A phenylalanine on one of the target's strands lay at the heart of this site, beneath the nonpolar face of a binder helix and ringed by polar loops. The target was an allene oxide cyclase barrel-like domain-containing protein from Streptomyces, and the binder was a 92-residue minibinder. Every structure and binding verdict here came from computation, not experiment.

Target sequence: MVARSTQTSSVDVNPSGPSQGDEFVISGELLSQGATVGTYGEVCTLTRTGPVDYFDLQCVASFTLAQGQITVQGRFPVTPAGSGEVDLAITGGTGLYRTAGGYVHAVNINSTDTQVTVHLTR

Starting binder: GKKFSKKELRVTMKISEAILTYIRKQLEDDDEKAKPLRDFIDKFIGKEANLEDYQEILDLMDAARDGLNVDQMVFYFSIERDRDELLRLAEQ

Folding the sequences together gives this model.
Amino acid sequence: MVARSTQTSSVDVNPSGPSQGDEFVISGELLSQGATVGTYGEVCTLTRTGPVDYFDLQCVASFTLAQGQITVQGRFPVTPAGSGEVDLAITGGTGLYRTAGGYVHAVNINSTDTQVTVHLTR
Amino acid sequence: GKKFSKKELRVTMKISEAILTYIRKQLEDDDEKAKPLRDFIDKFIGKEANLEDYQEILDLMDAARDGLNVDQMVFYFSIERDRDELLRLAEQ
């Protein structure tokens, strides 16, 4: 499915510029074959600055679908080439997904769209 | 917006080419809403930029914020940091 961002915000904690504790907040739609199948929310926190423009993010997201919710989290680096491909651990769910485990694979397609593949285990 | 003196505008620095290249790659060429940001990046990649130019890309990214991914939002802060450094150099 595709996660399409529709609303964003950020919080720049002191000092100005990239710093530990900065937050990035996203919400949007989940699309399957061009049709809306759900919504999502995501919060990422900058946990580490490294050499210039090398950052560690910790992200938590919730995917709300017709059959329930799936929650994920993970930590990954952002470099000047972006975050690349990331795996986020499934931490649980609701409804159909109450016993969910596994992971989500995420790859940015463009500025608004991320290809999201859910790998469920029971 | 912020106004800069003539003295402050004399100092220049290149905006990070790696960051500009990443942002540009993520913007769709047929997305009309992204055209001002695409045009800015195409003009300034590899070029010296003054404080007004730094403020312009920050304003363009802020206006497009709902259409940016997390990586681009992080790099907004990188560009902010670099503008503040350029301002510090201008005050020497």

That phenylalanine was the target's F24, covered by M73, V74 and F77 of the binder's helix 5. Helix 2 and nearby loops added contacts around the edge. Each mutant was built from the best design so far, the incumbent, and compared with it. Edited residues always belong to the binder, and their partners to the target.

## Mutant 1: G67Q+N69Y

Both edits fell in the loop before helix 5. G67 only grazed the target's S111 and T112, while N69 rested on S111 and made a backbone-to-backbone hydrogen bond with it. The way I see it, G67Q+N69Y was a predicted loss for binding. Q67 gained a backbone hydrogen bond to S111, and Y69 kept its own while packing on N108. However, binder D71 lost its bond to the target's S83 backbone, so the bulkier loop may have disturbed its neighbours.

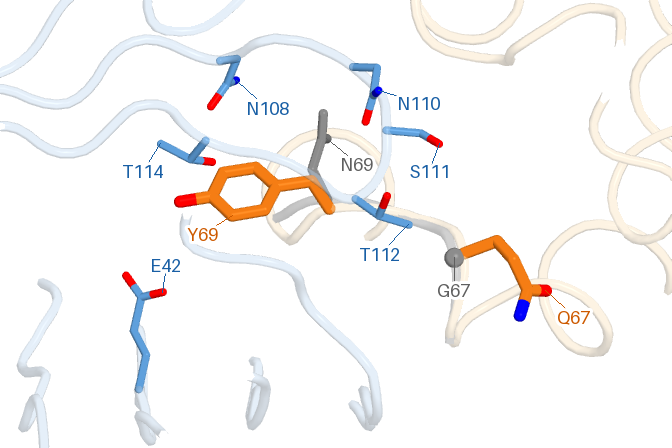
G67Q+N69Y near target N108, S111 and T112, with old side chains gray, new ones orange and target residues blue. Here and below, any dashes link polar atoms that lie close in one sampled model; the text goes by what most predictions agree on, which may be fewer bonds.

## Mutant 2: A18K+Q72F

A18, in helix 2, touched the target's P80, and Q72, in helix 5, hydrogen-bonded to S111. It seems that A18K+Q72F, placed in the incumbent, was inconsequential for predicted binding. K18 still met P80, and F72 lay against S111 without the hydrogen bond. New bonds from the binder's loop to S5 and N110 may have offset the losses.

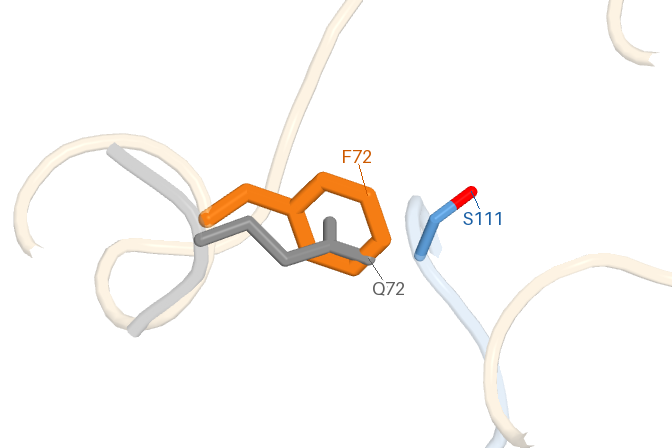
Q72F beside target S111.

## Mutant 3: S78N+E80H

On helix 5, S78 hydrogen-bonded to the target's D53, and E80 sat near the like charge of D12. The S78N+E80H variant was predicted to be a far weaker binder than the incumbent. No reliable pose emerged, so contacts could not explain the drop or assign it to either edit.

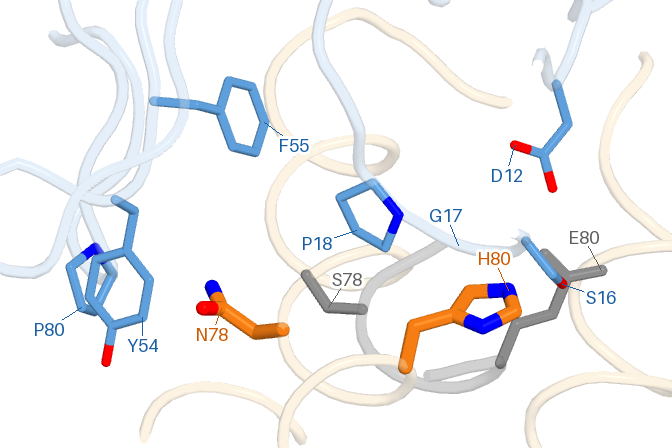
S78N+E80H with target D12, P18 and F55.

## Mutant 4: R65N+F77R

Loop residue R65 made a backbone hydrogen bond to the target's T8. F77 spread across V11, D12, G17, P18, D22 and F24. Under R65N+F77R, modelled binding was essentially unaffected. N65 kept the bond, as expected of a main-chain contact. R77 retained much of the packing, hydrogen-bonded to S10 and formed a salt bridge with D12. A long stem with a charged tip probably suited this partly greasy, partly acidic patch about as well as a ring.

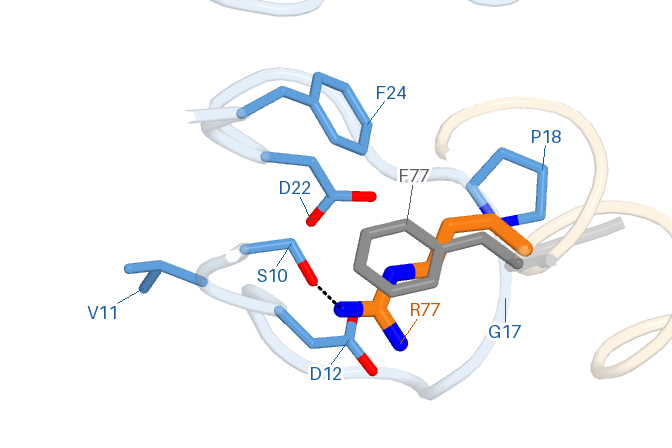
F77R among target S10, D12, P18 and F24.

## Mutant 5: N69S+F75H

N69 held the target's S111, while F75 of helix 5 packed against target F55, V78, T79 and P80. As I read it, N69S+F75H was a large predicted loss for binding. The mutant could not be placed with confidence. Putting a polar ring against a mostly nonpolar surface was a plausible cause, although N69S could also have contributed.

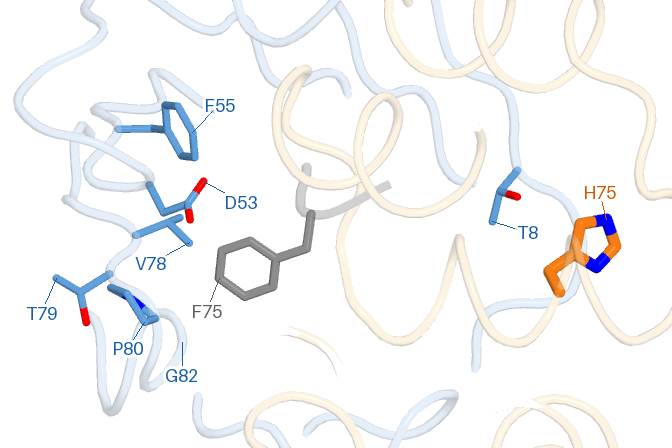
F75H near target F55, V78, T79 and P80, with the variant laid onto the earlier design's pose.

## Mutant 6: D71P+F77Y

D71, near the start of helix 5, touched target V78 and G82 and hydrogen-bonded to the side chain and backbone of S83. F77 covered the patch around P18 and F24. D71P+F77Y appeared to make little difference to predicted binding. P71 kept only the contact with V78, while Y77 preserved most of the ring's packing and hydrogen-bonded to S10. Proline is often tolerated in a helix's first turn, and the tyrosine may have made up for the missing S83 bonds.

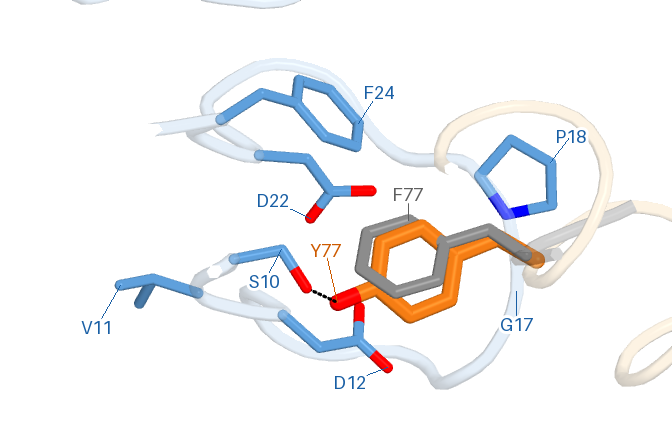
F77Y among target S10, D12, P18 and F24.

## Mutant 7: I19V+E28D

I19 of helix 2 leaned on the target's D53, and loop residue E28 hydrogen-bonded to N110. The I19V+E28D variant was computed to be neither stronger nor weaker than the incumbent. V19 scarcely reached D53, whereas D28 kept both bond and packing with N110. These peripheral positions apparently tolerated shorter side chains.

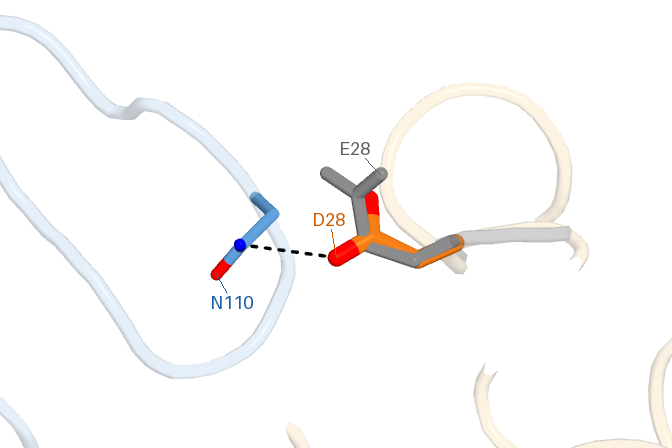
E28D beside target N110.

## Mutant 8: D71H+S78L

D71 was hydrogen-bonded to the target's S83, and S78 to D53. With D71H+S78L, predicted binding was worse. H71 lost the S83 bonds, and L78 traded its hydrogen bond for packing on P18, D53 and F55. Binder Y22 also slipped off the target's A81 and G82. Since D71P had shed the same S83 bonds without an overall penalty, crowding by either larger side chain seemed a likelier explanation.

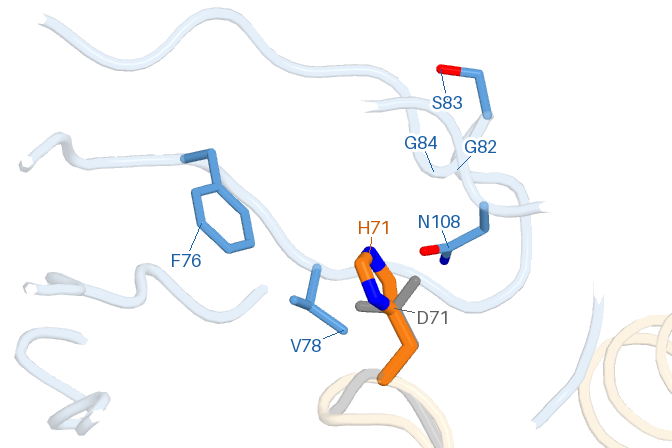
D71H near target V78, G82, S83 and N108.

## Mutant 9: L68T+S78V

Loop residue L68 only brushed the target's S5, T8 and S111, while S78 bonded to D53. To my eye, L68T+S78V was a predicted gain for binding, and it became the incumbent. T68 made a backbone hydrogen bond to S5, and binder V78 packed on the target's P18 and F55. A compact nonpolar group may have fitted there without pressing on the charged D53, as leucine had. The two edits were not tested apart, so neither could claim the credit.

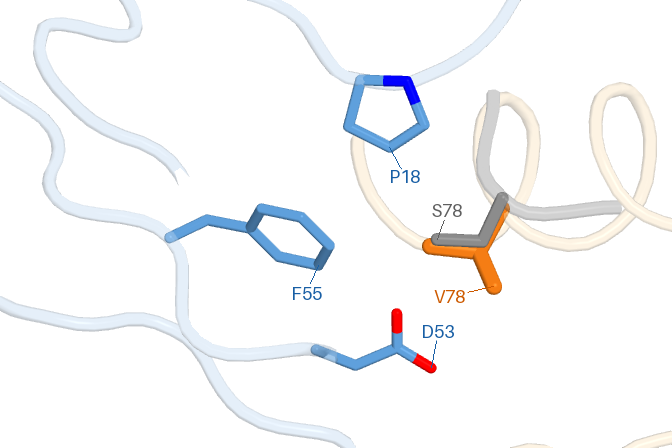
S78V among target P18, D53 and F55.

## Mutant 10: Y22Q+D71E

In the new incumbent, Y22 of helix 2 lay on the target's A81 and G82, and D71 bonded to S83. Both also hydrogen-bonded to N108. It seems that Y22Q+D71E was neutral for modelled binding. Q22 kept the packing and E71 kept the S83 bonds, but neither bonded to N108, suggesting that those links were dispensable.

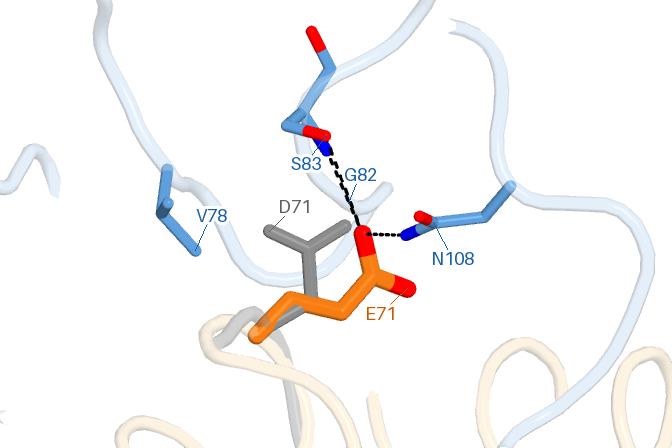
D71E near target G82, S83 and N108.

## Mutant 11: Q26M+E80K

Q26 of helix 2 packed on the target's N110 and S111, pairing backbones with the latter. E80 still faced the negative D12. The Q26M+E80K variant was predicted to be the stronger binder and took over as incumbent. M26 extended the packing to N108 and added a backbone hydrogen bond to S111, while K80 formed a salt bridge with D12. Turning repulsion into attraction and laying a flexible nonpolar chain along the strand could both have helped.

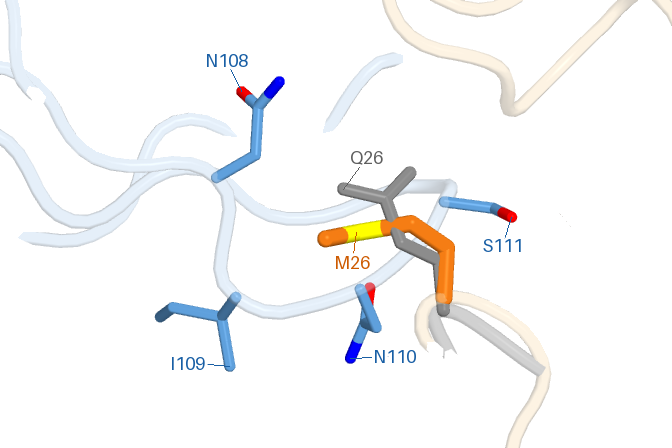
Q26M beside target N108, N110 and S111.

## Mutant 12: N69W+M73F

N69 now touched the target's N108 and still paired with the S111 backbone. M73 rested on T8, F24 and I26. Under N69W+M73F, computed binding was far worse. W69 reached F76, V86, A106 and N108 and bonded to S83, but abandoned S111. F73 added S9 and S10 to the old contacts. Binder D66 meanwhile let go of target Q7 and T8, so the large rings probably won their packing by displacing the loop.

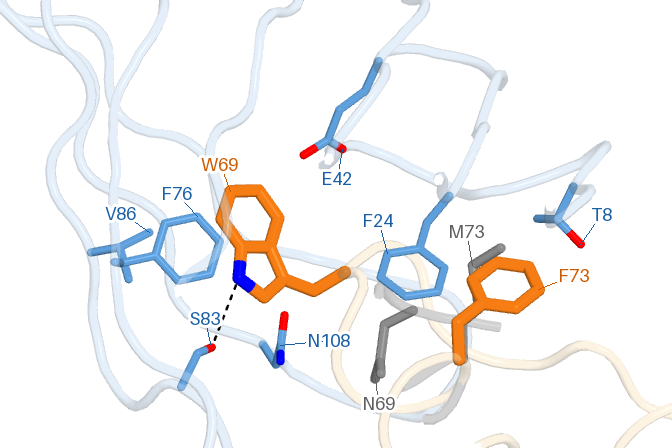
N69W+M73F among target T8, F24, F76, S83 and N108.

## Mutant 13: R65N+D71W

R65 bonded through the backbone to the target's T8, and D71 to S83 and N108. In my view, R65N+D71W was a large loss for predicted binding. N65 had no stable partner, W71 merely skimmed N110 and S111, and binder M26 lost its bonds to S111. R65N had been tolerated in mutant 4, albeit in a different background, which pointed to tryptophan being too bulky here.

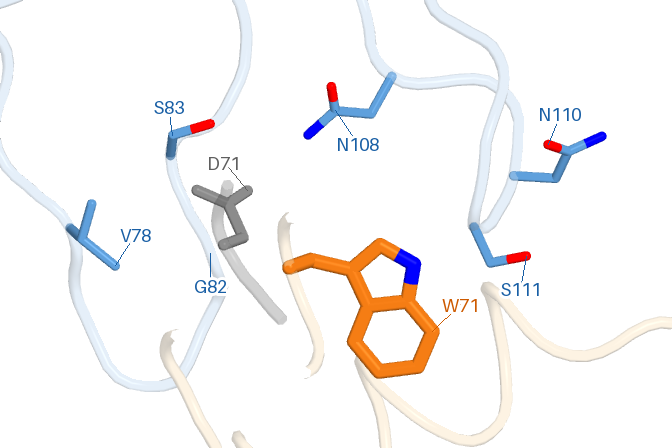
D71W near target S83, N108, N110 and S111.

## Mutant 14: M26D+Q72Y

M26 lay along the target's N108, N110 and S111, and Q72 hydrogen-bonded to S111. Placed in the incumbent, M26D+Q72Y seemed unfavorable to predicted binding. D26 touched N110 and bonded to the S111 backbone but lost the backbone pairing, and Y72 made no lasting contact. Binder E28 also released N110. Because a ring at 72 had been tolerated in mutant 2, the short, charged aspartate was the likelier cause.

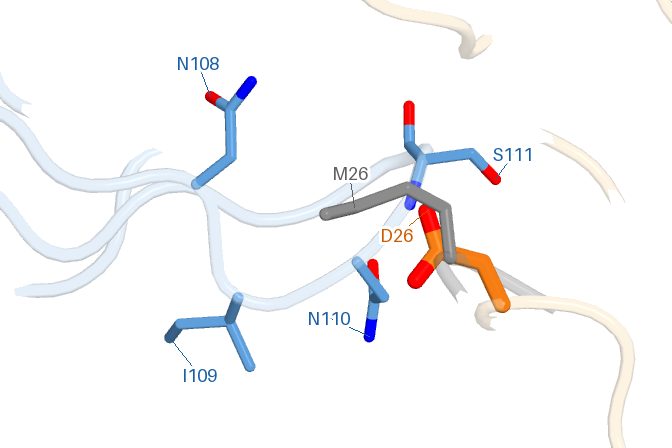
M26D beside target N108, N110 and S111.

## Mutant 15: A18F+L27A

A18 touched the target's P80, and loop residue L27 had only a glancing contact with S111. The A18F+L27A variant was modelled as much the weaker binder. F18 spread over D53, F55, T79 and P80, A27 lost contact, and binder I19 and Y22 gave up contacts of their own. A rigid ring may have shifted helix 2 where flexible lysine had been accommodated, or trimming L27 may have loosened the binder's fold.

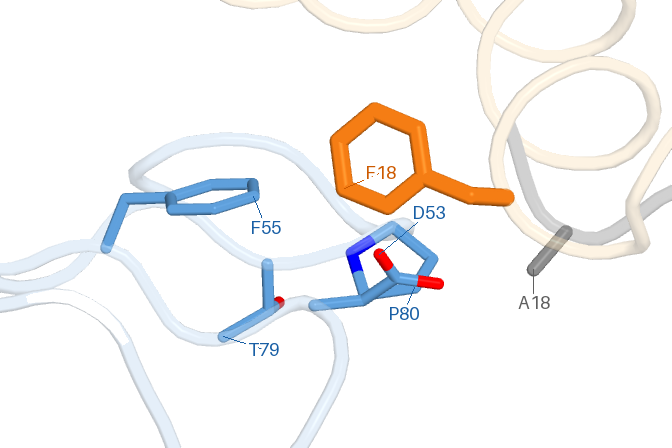
A18F near target D53, F55, T79 and P80, with the old binder laid onto the new pose.

## Mutant 16: F77P+R81H

F77 covered the patch from the target's S10 to F24, and R81 packed on P18 and formed a salt bridge with D53. With F77P+R81H, predicted binding was far worse. P77 hardly reached S10, and H81 touched only S16. Unlike arginine or tyrosine, proline could not span the patch and probably distorted the helix, while the loss of the salt bridge likely added to the damage.

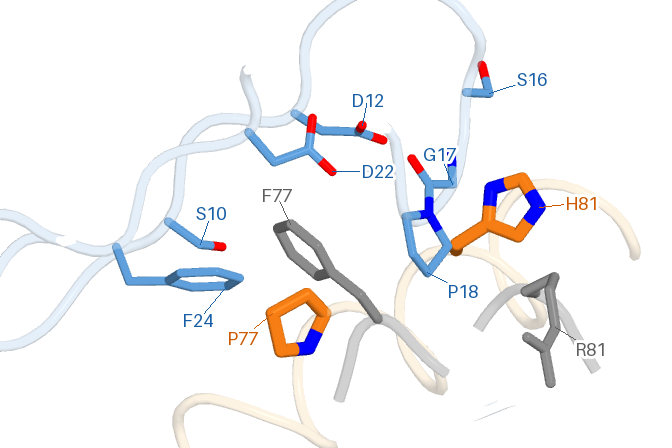
F77P+R81H near target S10, D12, S16, P18 and F24.

## The resulting design

The best design was mutant 11, carrying Q26M+L68T+S78V+E80K. It was predicted to bind far better than the start, with a confidently modelled interface.

Final binder: GKKFSKKELRVTMKISEAILTYIRKMLEDDDEKAKPLRDFIDKFIGKEANLEDYQEILDLMDAARDGTNVDQMVFYFVIKRDRDELLRLAEQ

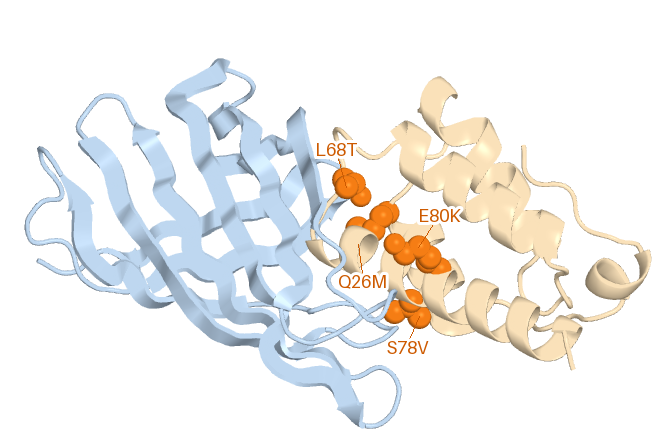
The whole final complex, with the target pale blue, the binder pale orange and the side chains that differ from the start as orange spheres.

The predictions favored a nonpolar face on helix 5, with binder V70, M73, V74 and F75 covering the target's F24, I26, F55, L57 and V78. Binder position 77 needed a large side chain, with phenylalanine, tyrosine and arginine all serving, and compact valine suited 78. Positive residues at 80 and 81 complemented the target's D12 and D53.

At the rim, the models favored methionine at binder position 26, asparagine at 69 and threonine at 68, with backbone bonds to the target's S111 and S5. An acid at 71 paired well with S83, though it was not indispensable.

The predictions disfavored mutants with bulky rings at binder positions 18, 69 or 71, histidine at 75, aspartate at 26 or proline at 77. Because every edit came paired with another, these preferences remained inferences. Extra packing was often not enough when neighbouring residues lost their hold on the target.